Target sequence, a Trm112 family protein from Cellvibrionales: MNIQDYLDILRCPHCTAENKGLLSEVKSDWLGCSDCGRQYPMVEGIPVMLPEEGDKWQGVAASELPTISEHDRFVNSTD

Starting binder, a 69-residue minibinder: MNIREKFKEYQYTFLDVVERIVKERFRDKEDSEEIDELFREAEEAADSGDAEKFKEYILKLLDKIKEIQ

Computed backbone of the complex, before any changes:
Amino acid sequence: MNIQDYLDILRCPHCTAENKGLLSEVKSDWLGCSDCGRQYPMVEGIPVMLPEEGDKWQGVAASELPTISEHDRFVNSTD
Amino acid sequence: MNIREKFKEYQYTFLDVVERIVKERFRDKEDSEEIDELFREAEEAADSGDAEKFKEYILKLLDKIKEIQ
């Protein structure tokens, strides 16, 4: 069992209205909101449900999303 | 912020998401000591850097949420 097996109960942190904010796995280790287009990576199996991550990747085509290794390098470049 | 502190931030943020879901679904129900304990255990695992234990408790919390649906 992994956290992505529970997407039916998770919701986009931006979309707080009733029956909105359903998340789906749009690419390996990426979750996307079907209502607002915000997207959140999963790092070591944990969805990064931070508003700034959702904003950063909003509306970005799945082919343009970095792999989680590329995302990890970006995050890990700060000492 | 180092990588360790950043991952801990991700764990706490996700735990907050789960807590909101629990509060919505259990709004009219009595407090559950079992659920409170699972939250405490998940927080302790995040603090200690035990990612496997954190995942274990998060999954137990998510299972509890699904049982109530």

The site is largely hydrophobic. The binder's first helix lies across the target's Leu10, Val43 and Ile46 to Leu50, while its third helix meets the amino-terminal region around Ile3, Tyr6 and Ile9. The target's acidic Asp8, Glu44 and Glu52 lie among these residues. All structures and binding effects here are computed and would need experimental confirmation. Each variant is built on, and compared with, the current lead, initially the starting binder.

The first variant is Ile3Pro + Phe7Met + Glu44Asp. The binder's Ile3 rests on the target's Asn76, and Phe7 on Val43, Glu44 and Ile46; the binder's own Glu44 has no steady partner. The predicted interface becomes neither stronger nor weaker, and the lead stands. Pro3 only grazes Asn76, but Met7 keeps the phenylalanine's partners, suggesting that an aromatic ring is optional there.

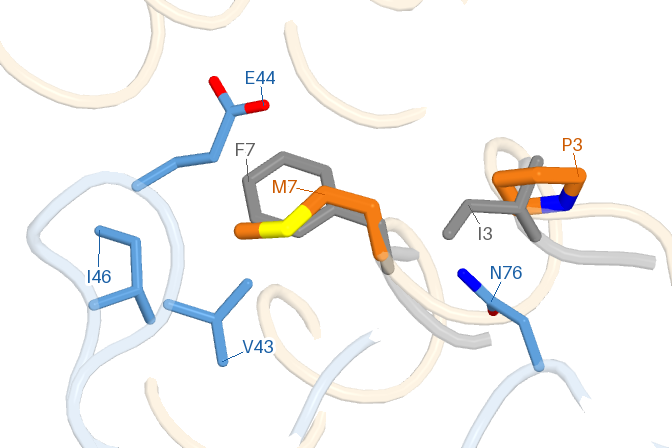
Phe7Met and Ile3Pro beside the target's Val43, Glu44, Ile46 and Asn76, with old side chains gray, new ones orange and target residues blue. Throughout, dashed lines are the polar contacts of just the one model drawn; some don't hold up in repeat predictions, and the text doesn't count them.

Arg25Gln + Phe54Asp replaces residues that lie against the target's Ile9 and Ile46, respectively. The computed effect on binding is detrimental. Gln25 merely brushes the target's Arg11, and Asp54 has no lasting contact. A carboxylate is a poor partner for isoleucine, which may explain the loss, although either mutation could contribute.

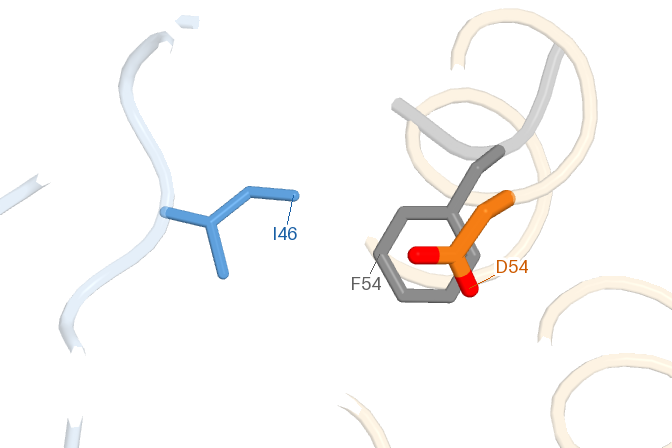
Phe54Asp beside the target's Ile46.

In Glu9Arg + Thr13Val, the original glutamate sits near the like charge of the target's Glu52, and the threonine touches Leu50. The binder is predicted to bind more readily, and this variant becomes the current lead. Arg9 forms a salt bridge with Glu52 and lies along Leu50, while Val13 meets both Met49 and Leu50. Turning repulsion into attraction and exchanging a hydroxyl for a methyl on a nonpolar surface probably both help.

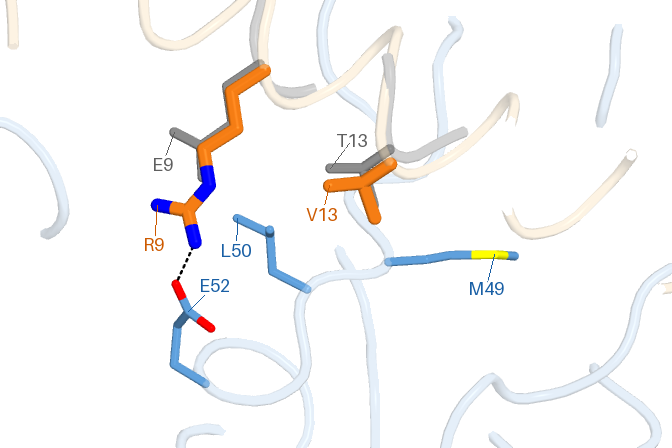
Thr13Val and Glu9Arg with the target's Met49, Leu50 and Glu52.

Met1Arg + Ile21Val alters a terminal methionine that grazes the target's Asp79 and an isoleucine seated on Ile9 and Leu10. The variant shows a modelled loss in affinity. Arg1 finds no partner, and Val21 scarcely reaches Ile9. The shorter side chain at 21 plausibly leaves that hydrophobic patch underfilled.

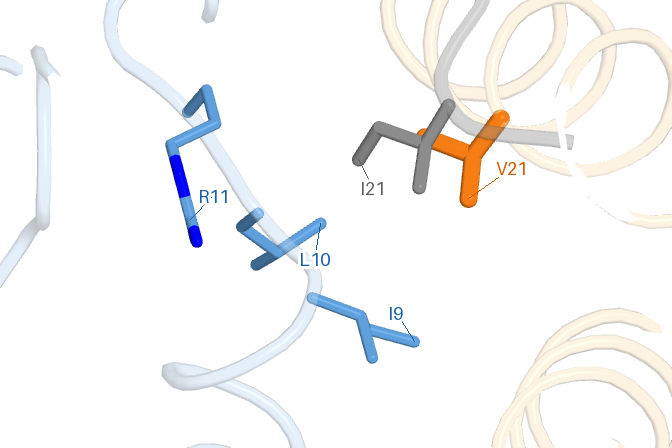
Ile21Val near the target's Ile9, Leu10 and Arg11.

Next comes Phe7Ala + Leu59Glu + Leu62Tyr. Phe7 covers the target's Val43, Glu44 and Ile46, Leu59 spans Met1 to Ile3 and Tyr6, and Leu62 touches Tyr6. The predicted interface becomes much weaker. Ala7 loses its partners and Glu59 keeps only faint contact, although Tyr62 adds the target's Ile9. Lost nonpolar packing on both helices is a likely cause, but the mutations cannot be separated.

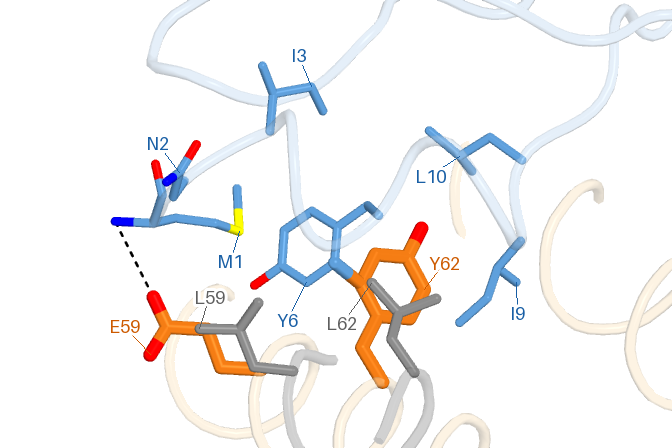
Leu62Tyr and Leu59Glu with the target's Met1, Asn2, Ile3, Tyr6 and Ile9.

Met1Ser + Lys6Arg + Phe7Met revisits the methionine near the target's Asp79 and the phenylalanine over Val43, Glu44 and Ile46, and replaces a lysine hydrogen-bonded to the Val75 backbone. The computed effect is favorable, and the mutations are carried forward. Ser1 makes no steady contact and Met7 preserves the existing ones. Arg6 rests on Val75, hydrogen-bonds to Asn76 and pairs with Asp79, so its long, multidentate side chain is the likeliest contributor.

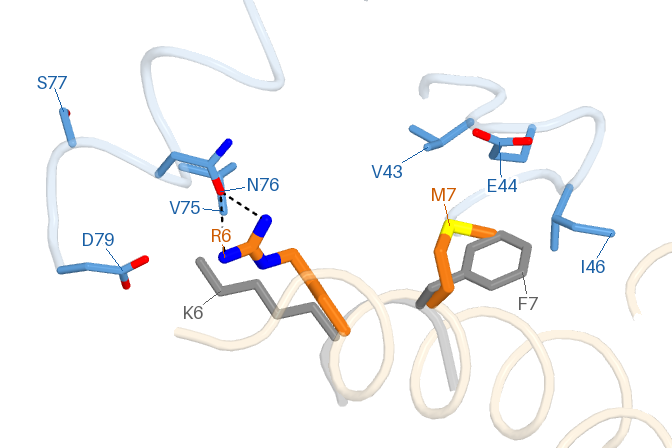
Phe7Met and Lys6Arg with the target's Val43, Glu44, Ile46, Val75, Asn76 and Asp79.

Val18Ile + Ile35Leu + Ala51Val changes residues with no steady hold on the target. The binder is expected to bind more readily, making this the current lead. Ile18 just reaches the target's Leu10, Val51 brushes Glu44 and Ile46, and Leu35 stays clear. The binder's Arg25 also gains a hydrogen bond to the target's Ile9 backbone. Such light contacts explain little, and altered packing within the binder may contribute.

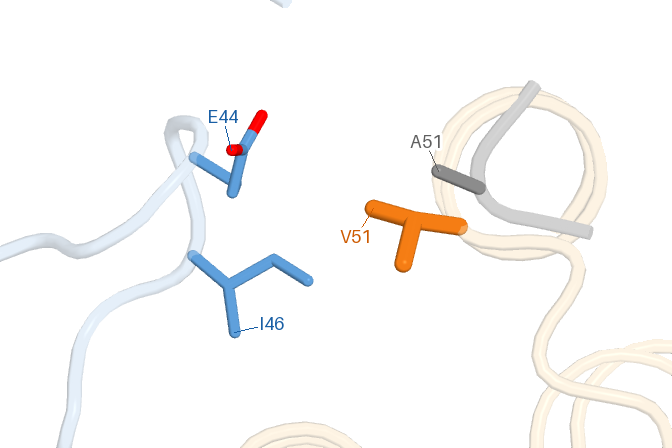
Ala51Val beside the target's Glu44 and Ile46.

Arg6Trp + Ile21Leu + Lys55Glu spans the site. Arg6 engages the target's Val75 and Asn76, Ile21 covers Ile9 and Leu10, and Lys55 touches Met1 and Ile46 while hydrogen-bonding to the Glu44 backbone. The variant shows a large predicted loss in affinity. Leu21 keeps its partners, but Trp6 only skims Asn76 and Glu55 is left with Met1. Removing positive charges near acidic parts of the target, along with their hydrogen bonds, is the probable cost.

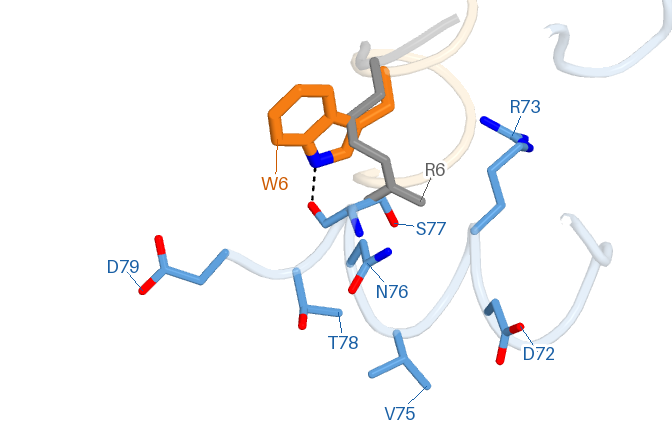
Arg6Trp among the target's Asp72, Val75, Asn76 and Asp79.

Glu24Lys reverses the charge of a residue in marginal contact with the target's Thr16. The modelled interface is about as strong as before, so the mutation is not kept. Lys24 hydrogen-bonds to the Thr16 backbone, but an exposed bond at the rim probably gains little over bonding to water.

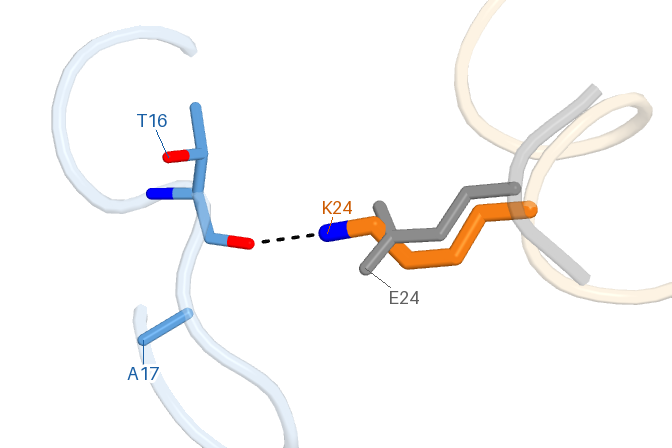
Glu24Lys near the target's Thr16 and Ala17.

Tyr10Arg + Glu24Lys + Arg25Ser repeats that change near Thr16 and adds others. Tyr10 covers the target's Val43, Val48 and Leu50, and Arg25 lies on Ile9, bonded to its backbone but near the like charge of Arg11. The predicted effect is detrimental. Arg10 gains a salt bridge with the target's Asp72 but keeps only Val48 of its former partners, and Ser25 loses contact. Since Glu24Lys alone is neutral, the other mutations are implicated; the ion pair apparently cannot replace the lost packing.

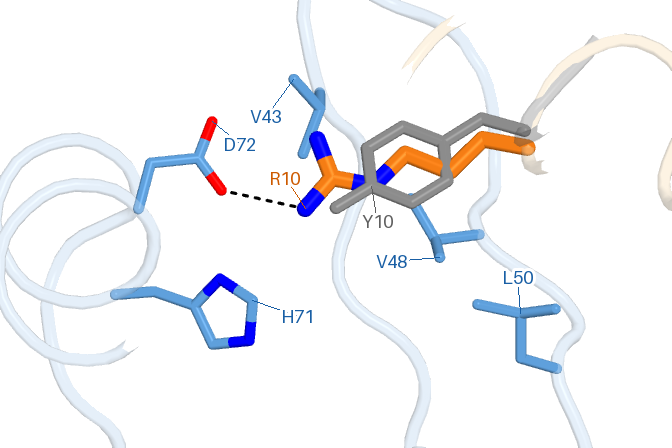
Tyr10Arg with the target's Val43, Val48, Leu50 and Asp72.

Tyr12Thr replaces a first-helix residue that makes no steady contact with the target. The binder is predicted to bind more readily, and the variant becomes the current lead. Thr12 makes no contact either, although the binder's Arg20 now hydrogen-bonds to the target's Pro13 backbone. The effect seems indirect, and the contacts do not establish its cause.

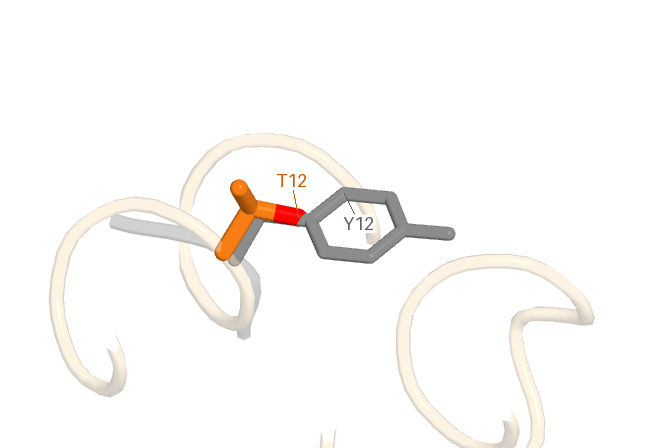
Tyr12Thr, with no target residue close enough to be drawn.

In Ile3Pro + Arg25Lys, the isoleucine barely reaches the target's Asn76, while the arginine touches Ile9 and Glu18, bonds to the Ile9 backbone and sits near Arg11. Computed affinity is on a par with the lead, which stands. Pro3 stays marginal and Lys25 has no steady partner. The arginine's contacts may be worth little, perhaps because repulsion from Arg11 offsets them.

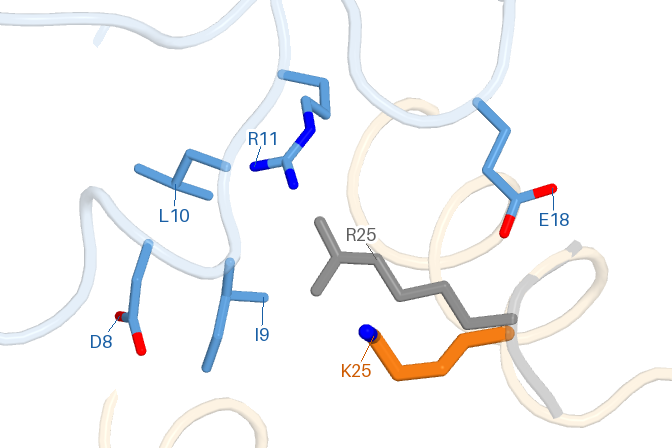
Arg25Lys near the target's Ile9, Arg11 and Glu18.

Leu59Lys alters a leucine resting on the target's Met1 and Tyr6. The predicted interface is neither stronger nor weaker, and the lead is unchanged. Lys59 touches both only lightly, while the binder's Met7 and Leu62 pick up the target's Ile46 and Ile9, respectively, possibly in compensation.

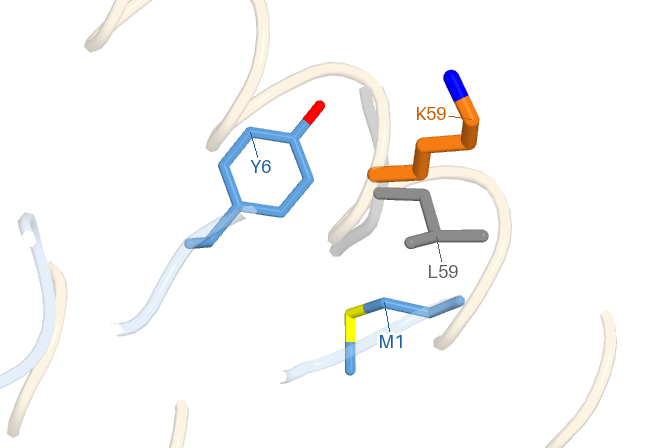
Leu59Lys beside the target's Met1 and Tyr6.

Lys53Arg + Ile58Val + Leu59Lys combines that mutation with changes to Lys53, which has no target partner, and Ile58, which touches the target's Met1. The computed effect is neutral, and nothing is carried forward. Arg53 stays off the interface, while Val58 and Lys59 both lie against Met1. This edge seems tolerant of modest changes in size.

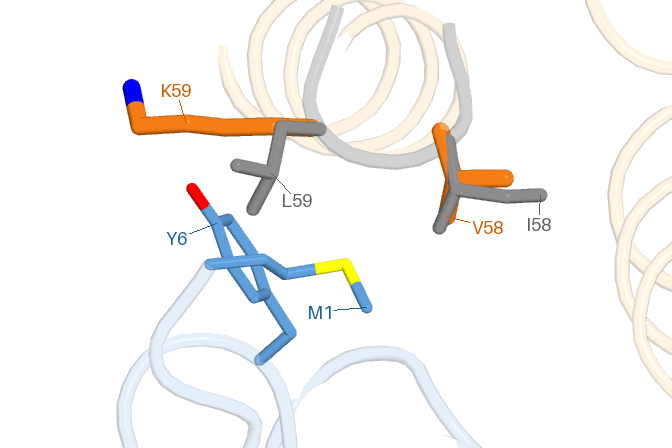
Leu59Lys and Ile58Val with the target's Met1 and Tyr6.

Phe54Leu replaces the ring that rests on the target's Ile46. The binder is expected to bind less readily. Leu54 makes no steady contact, and the neighboring binder residues Lys55 and Ile58 lose the target's Ile46 and Met1, respectively. Hydrophobicity alone appears insufficient: as the aspartate variant also suggests, this position needs the ring's reach and bulk.

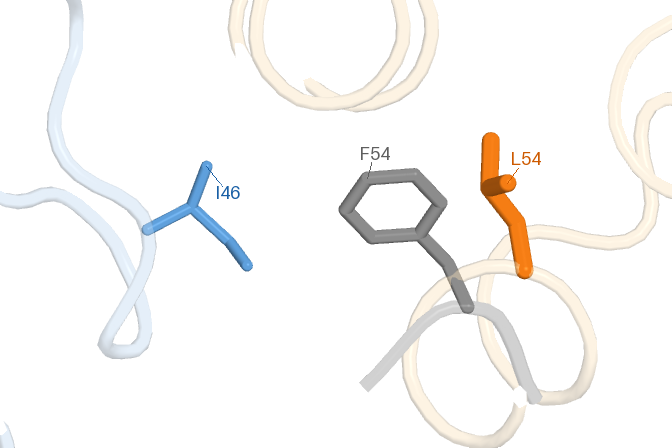
Phe54Leu beside the target's Ile46.

Arg9His + Tyr10Val + Val17Met acts on the first helix, where Arg9 meets the target's Leu50 and Glu52, Tyr10 covers Val43, Val48 and Leu50, and Val17 touches Met49. The variant shows a modelled loss in affinity. His9 keeps Leu50 but forfeits the salt bridge, and Val10 holds only Val48. Met17 adds the target's Leu10, apparently too little to make up the difference.

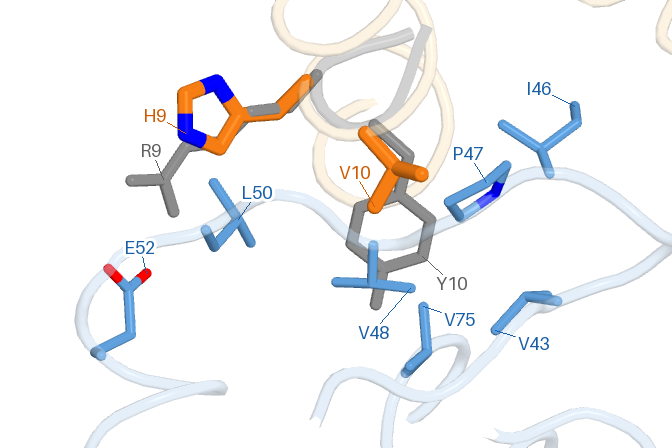
Tyr10Val and Arg9His with the target's Val43, Val48, Leu50 and Glu52.

Val17His + Leu62Val replaces residues lying on the target's Met49 and Tyr6, respectively. The predicted interface becomes weaker. Yet His17 adds the target's Pro13 and a hydrogen bond to the Arg11 backbone, and Val62 adds Asp5 and Ile9. The binder's Phe14 loses Met49, however, so the polar imidazole may disturb the hydrophobic center. More contacts need not mean a better fit.

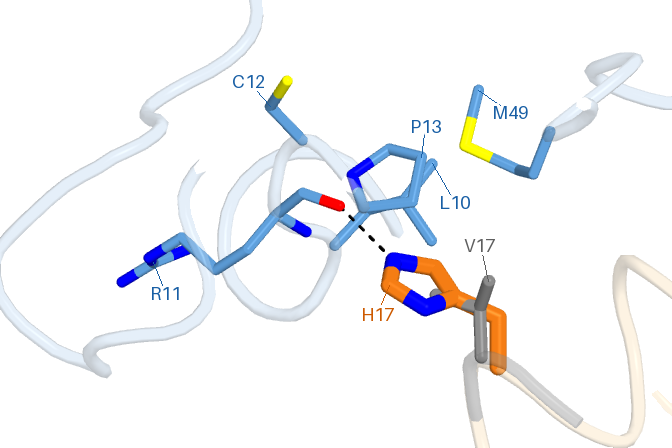
Val17His with the target's Leu10, Arg11, Pro13 and Met49.

Ile3Pro + Leu59Lys pairs earlier mutations, at an isoleucine grazing the target's Asn76 and a leucine on Met1 and Tyr6. The computed effect is favorable, and this becomes the current lead. Pro3 remains marginal and Lys59 rests on Met1, while the binder's Phe14 gains the target's Ile3 and Met7 trades Glu44 for Ile46. Both mutations appeared before only in neutral variants, so the gain may reflect a subtle reseating that the contacts do not fully explain.

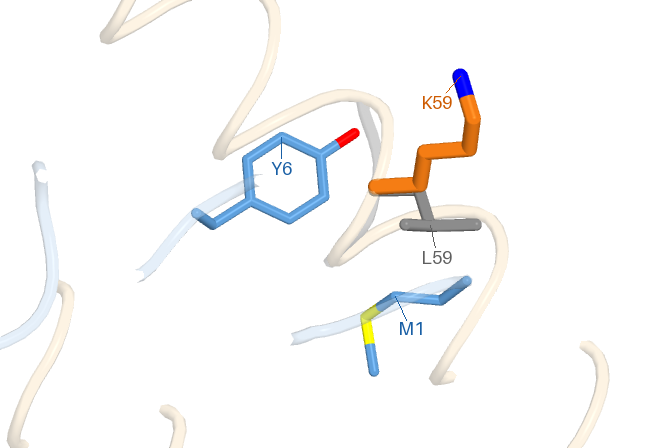
Leu59Lys next to the target's Met1 and Tyr6.

Ile21Tyr + Leu62Trp puts aromatic rings in place of an isoleucine on the target's Ile9 and Leu10 and a leucine on Tyr6. The binder is predicted to bind far less readily. Tyr21 trades Leu10 for Arg11, and Trp62 adds Ile9, but the binder's Phe14 loses the target's Ile3 and Met49. The rings may be too bulky to let the central phenylalanine settle.

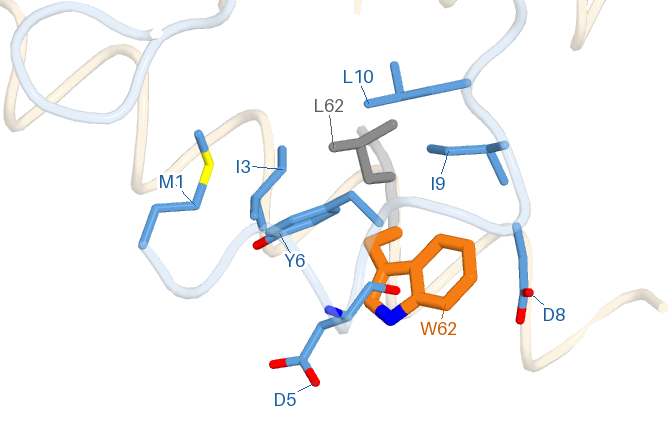
Leu62Trp among the target's Ile3, Tyr6, Ile9 and Leu10.

The best design overall is the lead produced by Ile3Pro + Leu59Lys, with a confidently modelled interface and far better predicted binding than the start. It carries Met1Ser + Ile3Pro + Lys6Arg + Phe7Met + Glu9Arg + Tyr12Thr + Thr13Val + Val18Ile + Ile35Leu + Ala51Val + Leu59Lys.

Final sequence: SNPRERMKRYQTVFLDVIERIVKERFRDKEDSEELDELFREAEEAADSGDVEKFKEYIKKLLDKIKEIQ

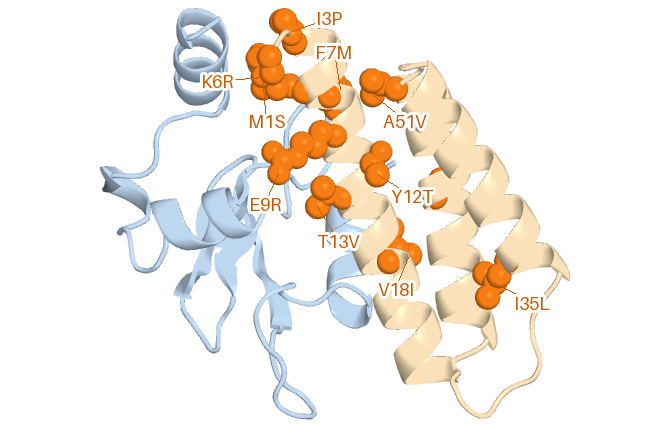
The final complex, with the target pale blue, the binder pale orange and side chains that differ from the start shown as orange spheres.

The predictions favor a closely fitted hydrophobic center. The binder's Phe14, never mutated, spans the target's Ile3, Leu10, Ile46, Pro47 and Met49. Around it, the preferred binder residues are tyrosine at 10, phenylalanine at 54, methionine or phenylalanine at 7, valine at 13 and 17, and medium aliphatic side chains at 21 and 62. At the rim, they favor arginines at 6 and 9, facing the target's Asp79 and Glu52, and lysine at 55, reaching the Glu44 backbone. The binder's Asp63 and Lys66, also untested, engage the target's Tyr6, while binder positions 24, 25 and 59 allow some latitude.

The changes to avoid, mostly inferred from combined mutations, are shrinking binder residues 7, 10, 21 or 54, placing large rings at 21 and 62, and putting acidic side chains at 9, 54 or 55. In these models, a new hydrogen bond or salt bridge seldom repays lost packing at the center.